Q: A tryptophan sits one residue from the end of this target, a bacterial HicA family toxin from a type II toxin-antitoxin system. The binder is a nanobody, and each chain is numbered sequentially, not by an antibody scheme.

The target sequence: MTGMPVITSKIMIEFLSSLGFKQKRHKGSHKFFRHPDGRTTTVPDHKGEDLGRGITNKILKDAEVTINDFINWR

The starting nanobody: QLQLVESGGGLVQAGGSMRLSCAASGFTGNVLFGWHRQAPGKQRELVAKILGSYTKYDDSVKGRFTISRDNTKNTVYLQMNSLKVEDTAVYYCAAFPLGDPDDEAYWGQGTQVTVSS

Backbone model:
């Protein structure tokens, strides 16, 4: 009800894919994503565990979208 | 100028099919498009939405309605099959441009769909 929704790495990866990001490769539990327009981001993926608020905000900023964009998309 | 224009509505018999079109002009970048509907005396409700290849449907229309997009014509479609009287409503096209800090939504004027028994 208050603040940012809890977001798993799985749903964040699905959101990035819907925006046109492609997974390139990963190192350990981190997956690297690149958009054809040059935007990039990294998603920690510990078997779909919840993303922290700081990591979530960074990924959304890298993707140049807002939390409301995610909420409307879901 | 940003504009959404719906077409394709009208009268149809229950069990029939109808396709709605939404011509979208002036939109650039990633846009979450949706179809919403409002029956008399009810609140407007989401029917379907599309972003890239991602689609999502309200449970009441799943399996009967299909949202799609033709990027070459800047047009979003709603194919409605197996129509029921309860699908009667004004159908609105909506656009939510992503990355807009103002979080603005754009709406068409609506097209009436009437399903008769």
């Amino acid at each position: 009800m208050t603040g940012m929704p809890v977001i798993t790495s799985k749903i964040m990866i699905e959101f990035l894919s819907s925006l046109g990001f492609k997974q390139k490769r990963h190192k350990g539990s981190h997956k690297f994503f690149r958009h054809p327009d040059g935007r990039t981001t990294t998603v920690p993926d510990h078997k779909g565990e919840d993303l922290g608020r700081g990591i979530t905000n960074k990924i959304l900023k890298d993707a140049e979208v807002t939390i409301n964009d995610f909420i409307n998309w879901r | 100028q940003l504009q959404l224009v719906e077409s394709g509505g009208g009268l149809v018999q229950a069990g029939g099919s109808m396709r709605l079109s939404c011509a979208a002009s002036g939109f650039t970048g990633n846009v979450l498009f949706g179809w919403h509907r409002q029956a008399p005396g009810k609140q407007r409700e989401l029917v379907a939405k599309i972003l890239g290849s991602y689609t999502k449907y309200d449970d009441s229309v799943k399996g009967r309605f299909t949202i799609s997009r033709d990027n070459t014509k800047n047009t979003v479609y709603l194919q409605m099959n197996s129509l029921k009287v309860e699908d009667t409503a004004v159908y609105y096209c909506a656009a939510f441009p992503l990355g807009d800090p103002d979080d603005e939504a754009y709406w068409g004027q609506g097209t009436q769909v009437t399903v008769s028994s």

How does the nanobody meet that tryptophan?

A: All structures and outcomes here are computed, and none rests on a binding measurement. The tryptophan, W73, lies in a target helix with N68, D69 and N72, just before the terminal R74. Another helix supplies E14, F15, S18 and L19. The nanobody's CDR2 meets W73, CDR3 lies along N68 and D69, and CDR1 reaches L19 and N72. Each design is made from and compared with the reference, the best so far, initially the starting nanobody.

Q: What happens with K to G at position 49?

A: K49, in CDR2, hydrogen-bonds to the backbone of target N72, W73 and R74. The design comes out far behind in the prediction, and no reliable binding arrangement emerges. Exposed carbonyl oxygens at a helix's end suit a positive amino group, so glycine probably removes an anchor.

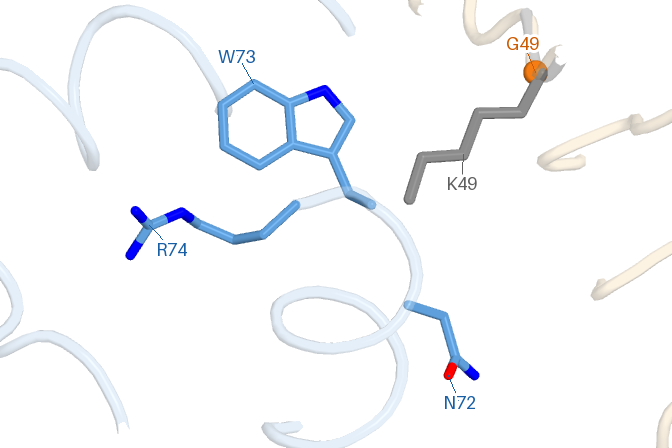
K to G at position 49 is shown with the old side chain in gray, the new residue in orange, and target N72, W73 and R74 in blue. Dashes in these pictures mark polar contacts in a single prediction; the discussion ignores those that don't recur across predictions.

Q: And L to Y at position 51?

A: L51, also in CDR2, rests against target S18 and W73. Predicted binding is greatly reduced, and the model cannot place the nanobody with confidence. Tyrosine may be too bulky for the space leucine fills.

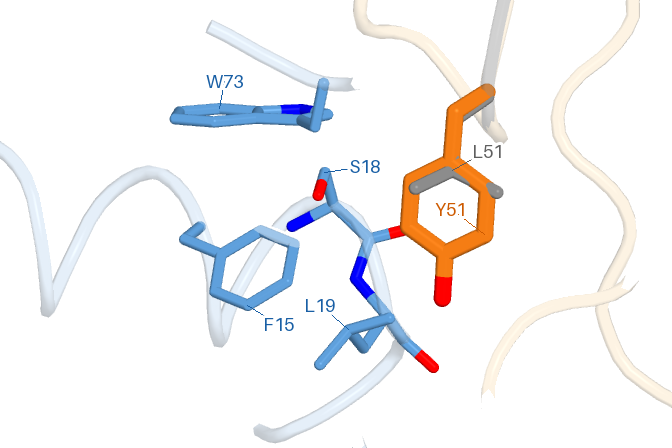
L to Y at position 51 is overlaid on the reference pose beside target F15, S18, L19 and W73.

Q: What about L to V at position 51?

A: This replaces the same leucine against target S18 and W73, and the design is predicted to bind far more weakly. Its pose is uncertain. Valine is nonpolar but shorter and branched nearer the backbone, which suggests that reach and shape matter here.

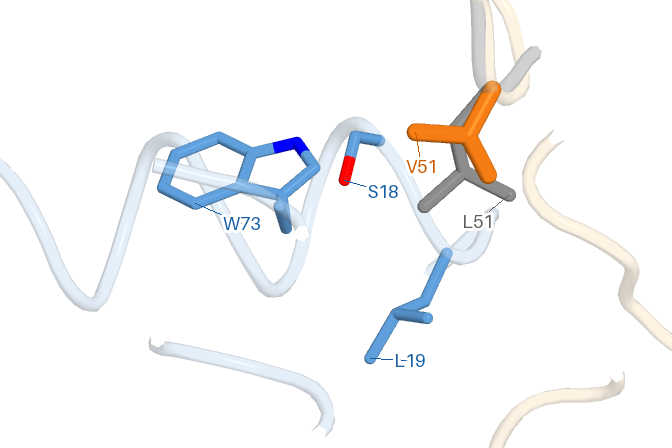
L to V at position 51 is overlaid on the reference pose beside target S18, L19 and W73.

Q: How does N to P at position 30 fare?

A: N30, in CDR1, hydrogen-bonds to the backbone of target L19. Predicted binding is essentially unchanged, so the reference stays. Proline makes no lasting contact, while binder Y54 gains packing against target S18. The asparagine's bond appears dispensable, or its loss is offset.

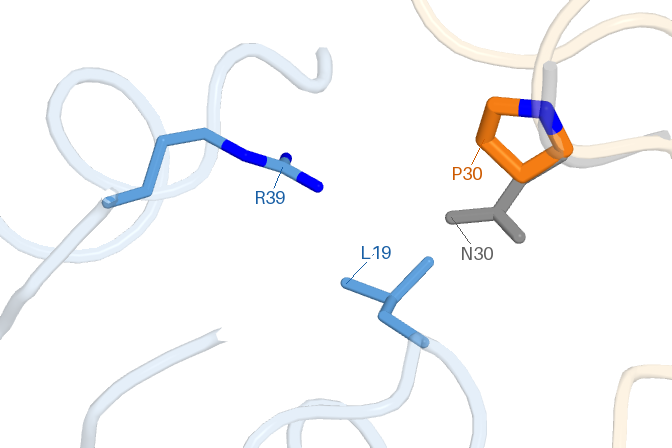
N to P at position 30 appears with target L19 and R39.

Q: And N to F at position 30?

A: The swap again replaces the asparagine bonded to target L19. This design is less likely to bind, by the model, and has no dependable pose. Since proline loses that bond harmlessly, the large ring is the likelier problem.

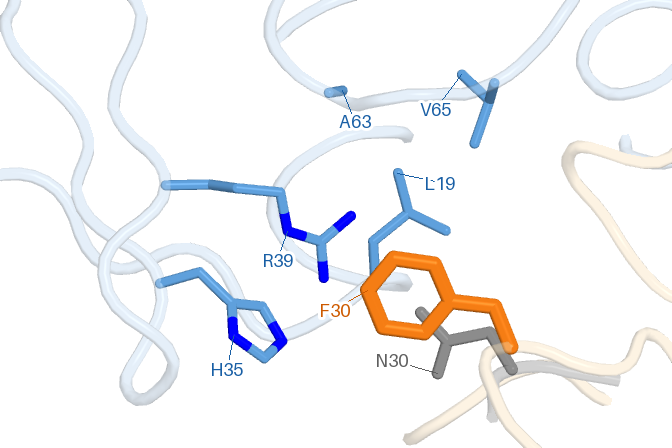
N to F at position 30 appears with target L19, H35, R39, A63 and V65.

Q: What comes of combining K to W at position 49, K to E at position 56 and G to Y at position 99?

A: K49 bonds to the backbone at the target's end, K56 in CDR2 grazes target R74, and the backbone of G99 in CDR3 hydrogen-bonds to target D69. Together the swaps are predicted to impair binding severely, leaving the complex unresolved. Losing K49 could be enough, but the effects cannot be separated.

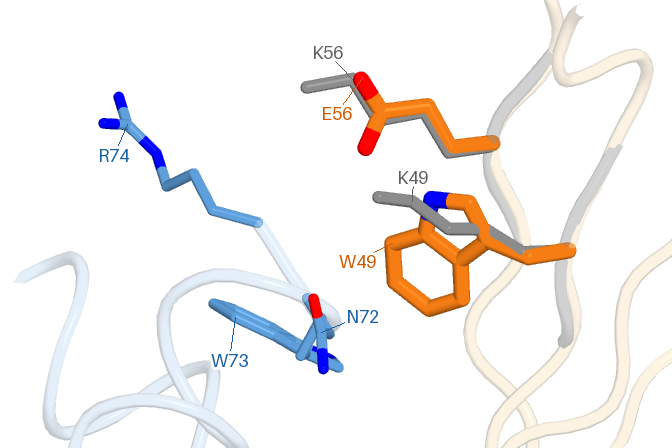
K to W at position 49 and K to E at position 56 are laid onto the reference pose with target N72, W73 and R74.

Q: What about L to H at position 51, Y to V at position 54 and K to D at position 56?

A: L51 contacts target S18 and W73, Y54 leans on W73, and K56 brushes R74. This CDR2 combination falls far behind in the prediction, with no trustworthy pose. The earlier single swaps make the loss of L51 a plausible cause, though the others may contribute.

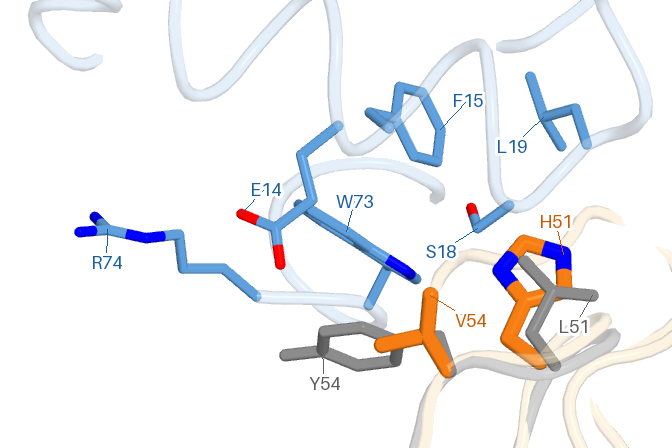
L to H at position 51 and Y to V at position 54 are laid onto the reference pose with target E14, F15, S18, L19, W73 and R74.

Q: And L to W at position 51?

A: Leucine's partners are still target S18 and W73. With tryptophan, the design is much less likely to bind, by the model. No clear docking emerges, and the broad, rigid ring probably cannot fit where leucine does.

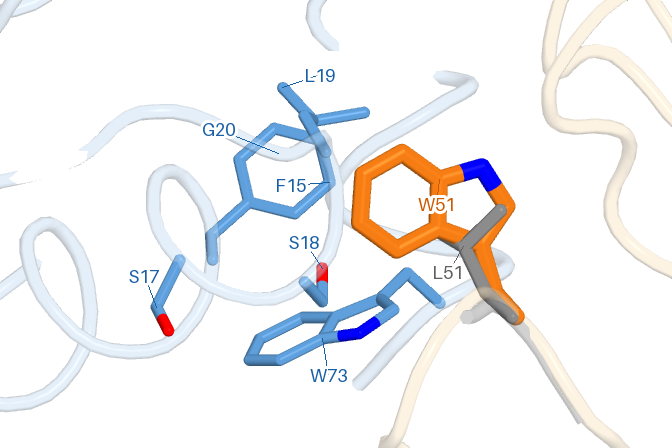
L to W at position 51 is overlaid on the reference pose beside target F15, S17, S18, L19, G20 and W73.

Q: What happens with F to Y at position 33, F to Y at position 96 and A to Y at position 105?

A: F33 in CDR1 and A105 in CDR3 have no persistent target contact, and F96 in CDR3 only skims target N72. The design comes out ahead in the prediction and becomes the reference, carrying all three swaps forward.

Y96 packs against and hydrogen-bonds to target D69 and N72, and Y105 does both with N72. Y33 still has no steady partner, while binder Y54 gains a bond to the backbone of target W73. Tyrosine offers a ring for packing and a hydroxyl for bonding, which likely suits this polar helix face, but no single swap can take the credit.

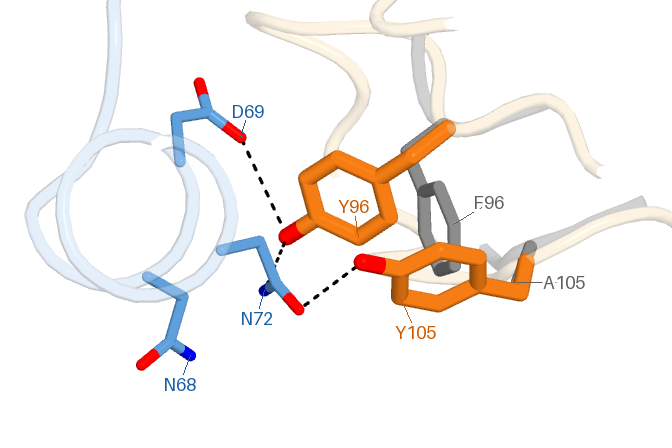
F to Y at position 96 and A to Y at position 105 appear with target N68, D69 and N72.

Q: How about N to D at position 30, K to V at position 49 and Y to F at position 105?

A: In this reference, N30 lies against target L19, K49 bonds to the terminal backbone, and Y105 packs and bonds with target N72. Predicted binding is sharply reduced, and the pose is unreliable. Valine lacks lysine's amino group and phenylalanine lacks tyrosine's hydroxyl, so lost hydrogen bonds are a likely cause, with each swap's share unknown.

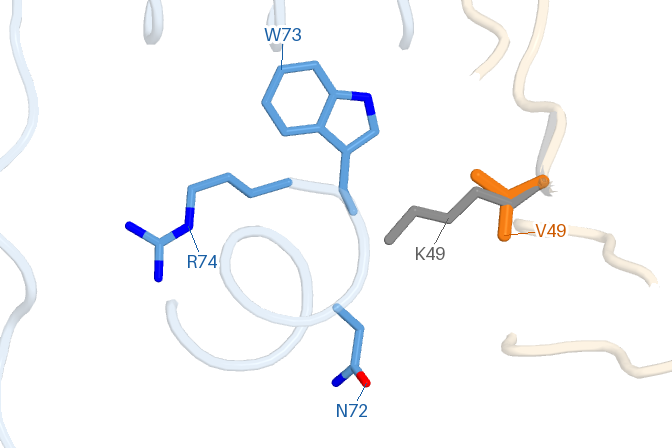
K to V at position 49 is laid onto the reference pose with target N72, W73 and R74.

Q: What does D to S at position 100 do?

A: D100, in CDR3, has no consistent contact with the target. The swap is predicted to improve binding and joins the reference. Serine has no steady partner either, so contacts do not explain the gain. One possibility is that a less negative loop sits more comfortably near target E64 and D69.

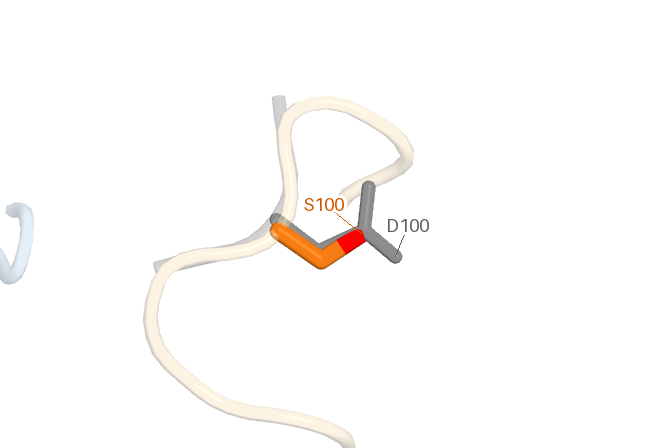
D to S at position 100 is shown with no target residue near enough to draw.

Q: And G to P at position 99?

A: G99 uses its backbone to hydrogen-bond to target D69. The design is predicted to bind more weakly. Proline only grazes target E64, V65 and D69, and the backbone of binder S100 bonds to D69 instead. Binder L98 gains packing against target L19, and N30 trades its packing there for a backbone bond, but L32 loses target N72 and L51 loses W73. Proline is rigid and lacks a backbone NH, so it probably shifts the loop and the wider fit.

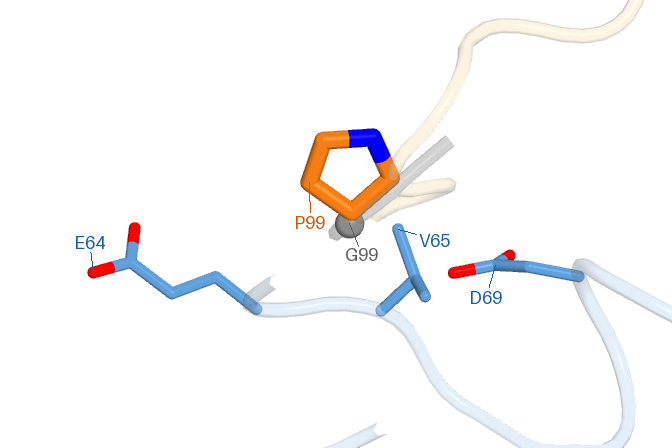
G to P at position 99 appears with target E64, V65 and D69.

Q: What about Y to V at position 54 alone?

A: Y54 now packs against target E14, S18 and W73 and bonds to W73's backbone. The design comes out about level in the prediction, so the reference keeps tyrosine. Valine retains the packing without the bond. Binder L51 gains contact with target F15, while K56 forms a salt bridge with target E14 and touches W73, which may compensate.

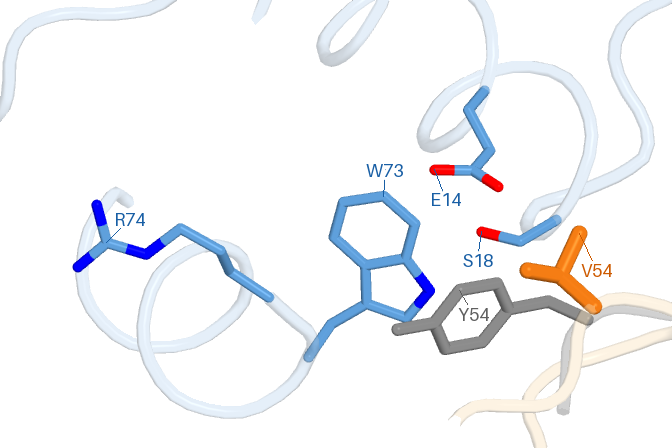
Y to V at position 54 appears with target E14, S18, W73 and R74.

Q: How does a design fare with N to D at position 30, K to F at position 49 and G to H at position 99?

A: N30 touches target L19, K49 bonds to the terminal backbone, and G99 bonds to target D69. The combination is predicted to bind far more weakly, with no settled placement. The swaps are not isolated, but the result matches every other design lacking K49.

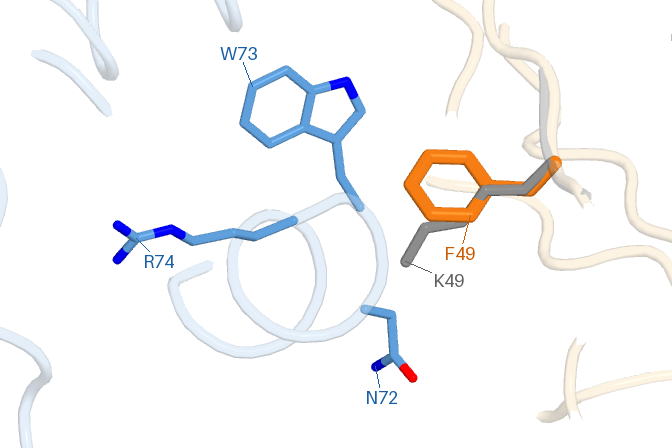
K to F at position 49 is laid onto the reference pose with target N72, W73 and R74.

Q: And L to N at position 51?

A: L51 still sits against target S18 and W73. The swap is predicted to impair binding greatly, and the model finds no convincing pose. Asparagine is roughly leucine's shape but polar, suggesting that this spot needs a nonpolar surface as well as a matching shape.

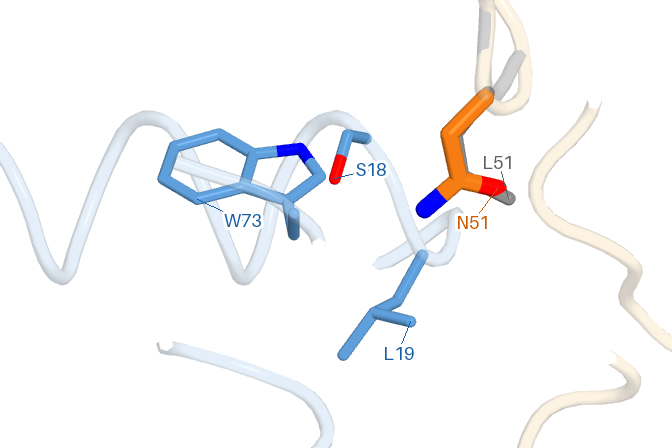
L to N at position 51 is overlaid on the reference pose beside target S18, L19 and W73.

Q: What happens with D to G at position 103?

A: D103, in CDR3, touches and hydrogen-bonds to target N68. The design is predicted to bind more tightly and becomes the reference. Glycine makes no lasting target contact, so no new interaction accounts for this. In the starting design, D103 lies near the like-charged target D69, and relief from that repulsion may outweigh the lost bond. Added loop flexibility could also help.

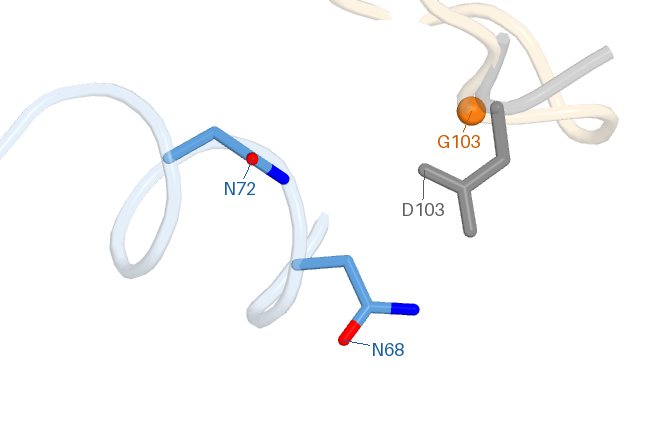
D to G at position 103 appears with target N68 and N72.

Q: What about K to R at position 56?

A: K56 rests against target R74. Predicted binding is about the same, and lysine stays in the reference. Arginine keeps the packing and adds a bond to R74's backbone, but brings positive charges close together. Those effects may cancel.

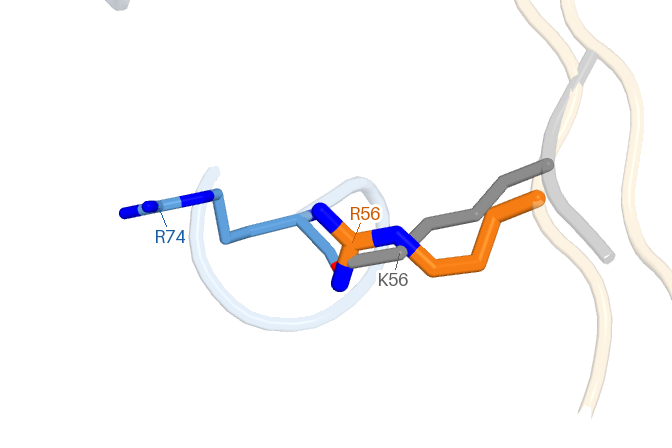
K to R at position 56 appears with target R74.

Q: And L to S at position 98?

A: L98, in CDR3, nestles against target F15, V65 and D69. This design comes out far behind in the prediction. Serine hydrogen-bonds to D69 but gives up the packing. Binder Y54 also loses its bond to target W73, and K56 its contact with R74. A small polar side chain apparently cannot replace leucine's cover of this largely hydrophobic patch.

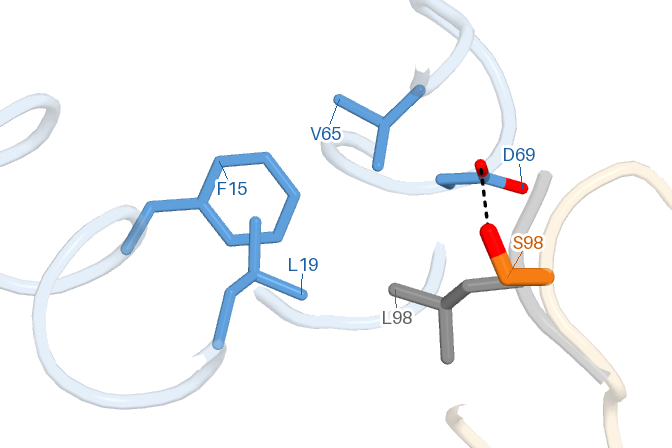
L to S at position 98 appears with target F15, L19, V65 and D69.

Q: Which design stands best overall?

A: It is the reference carrying Y33, Y96, S100, G103 and Y105. It comes out far ahead of the starting nanobody in the prediction, with a confidently modelled interface.

Its sequence: QLQLVESGGGLVQAGGSMRLSCAASGFTGNVLYGWHRQAPGKQRELVAKILGSYTKYDDSVKGRFTISRDNTKNTVYLQMNSLKVEDTAVYYCAAYPLGSPDGEYYWGQGTQVTVSS

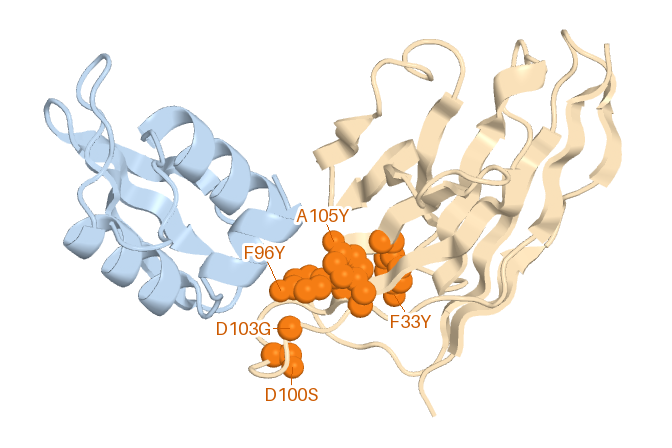
The whole final complex shows the target in pale blue and the binder in pale orange, with side chains that differ from the start as orange spheres.

Q: What does this target want from a binder?

A: The predictions favor lysine at binder position 49, bonding to the backbone of target N72, W73 and R74, and leucine at 51, fitted against target S18 and W73. They also favor a hydrophobic side chain such as leucine at 98, covering target F15 and V65, and glycine at 99, whose backbone reaches target D69. Tyrosines at 96 and 105 engage the polar face around target D69 and N72, though their benefit is seen only as a group with Y33. Binder positions 54 and 56 allow some latitude, accepting valine and arginine respectively, and position 30 accepts proline.

The predictions disfavor replacing K49, putting a larger, shorter or polar residue at 51, and using serine at 98, proline at 99 or phenylalanine at 30. They also prefer serine at 100 and glycine at 103 to aspartate, which suggests keeping negative charge off the loop that faces target D69.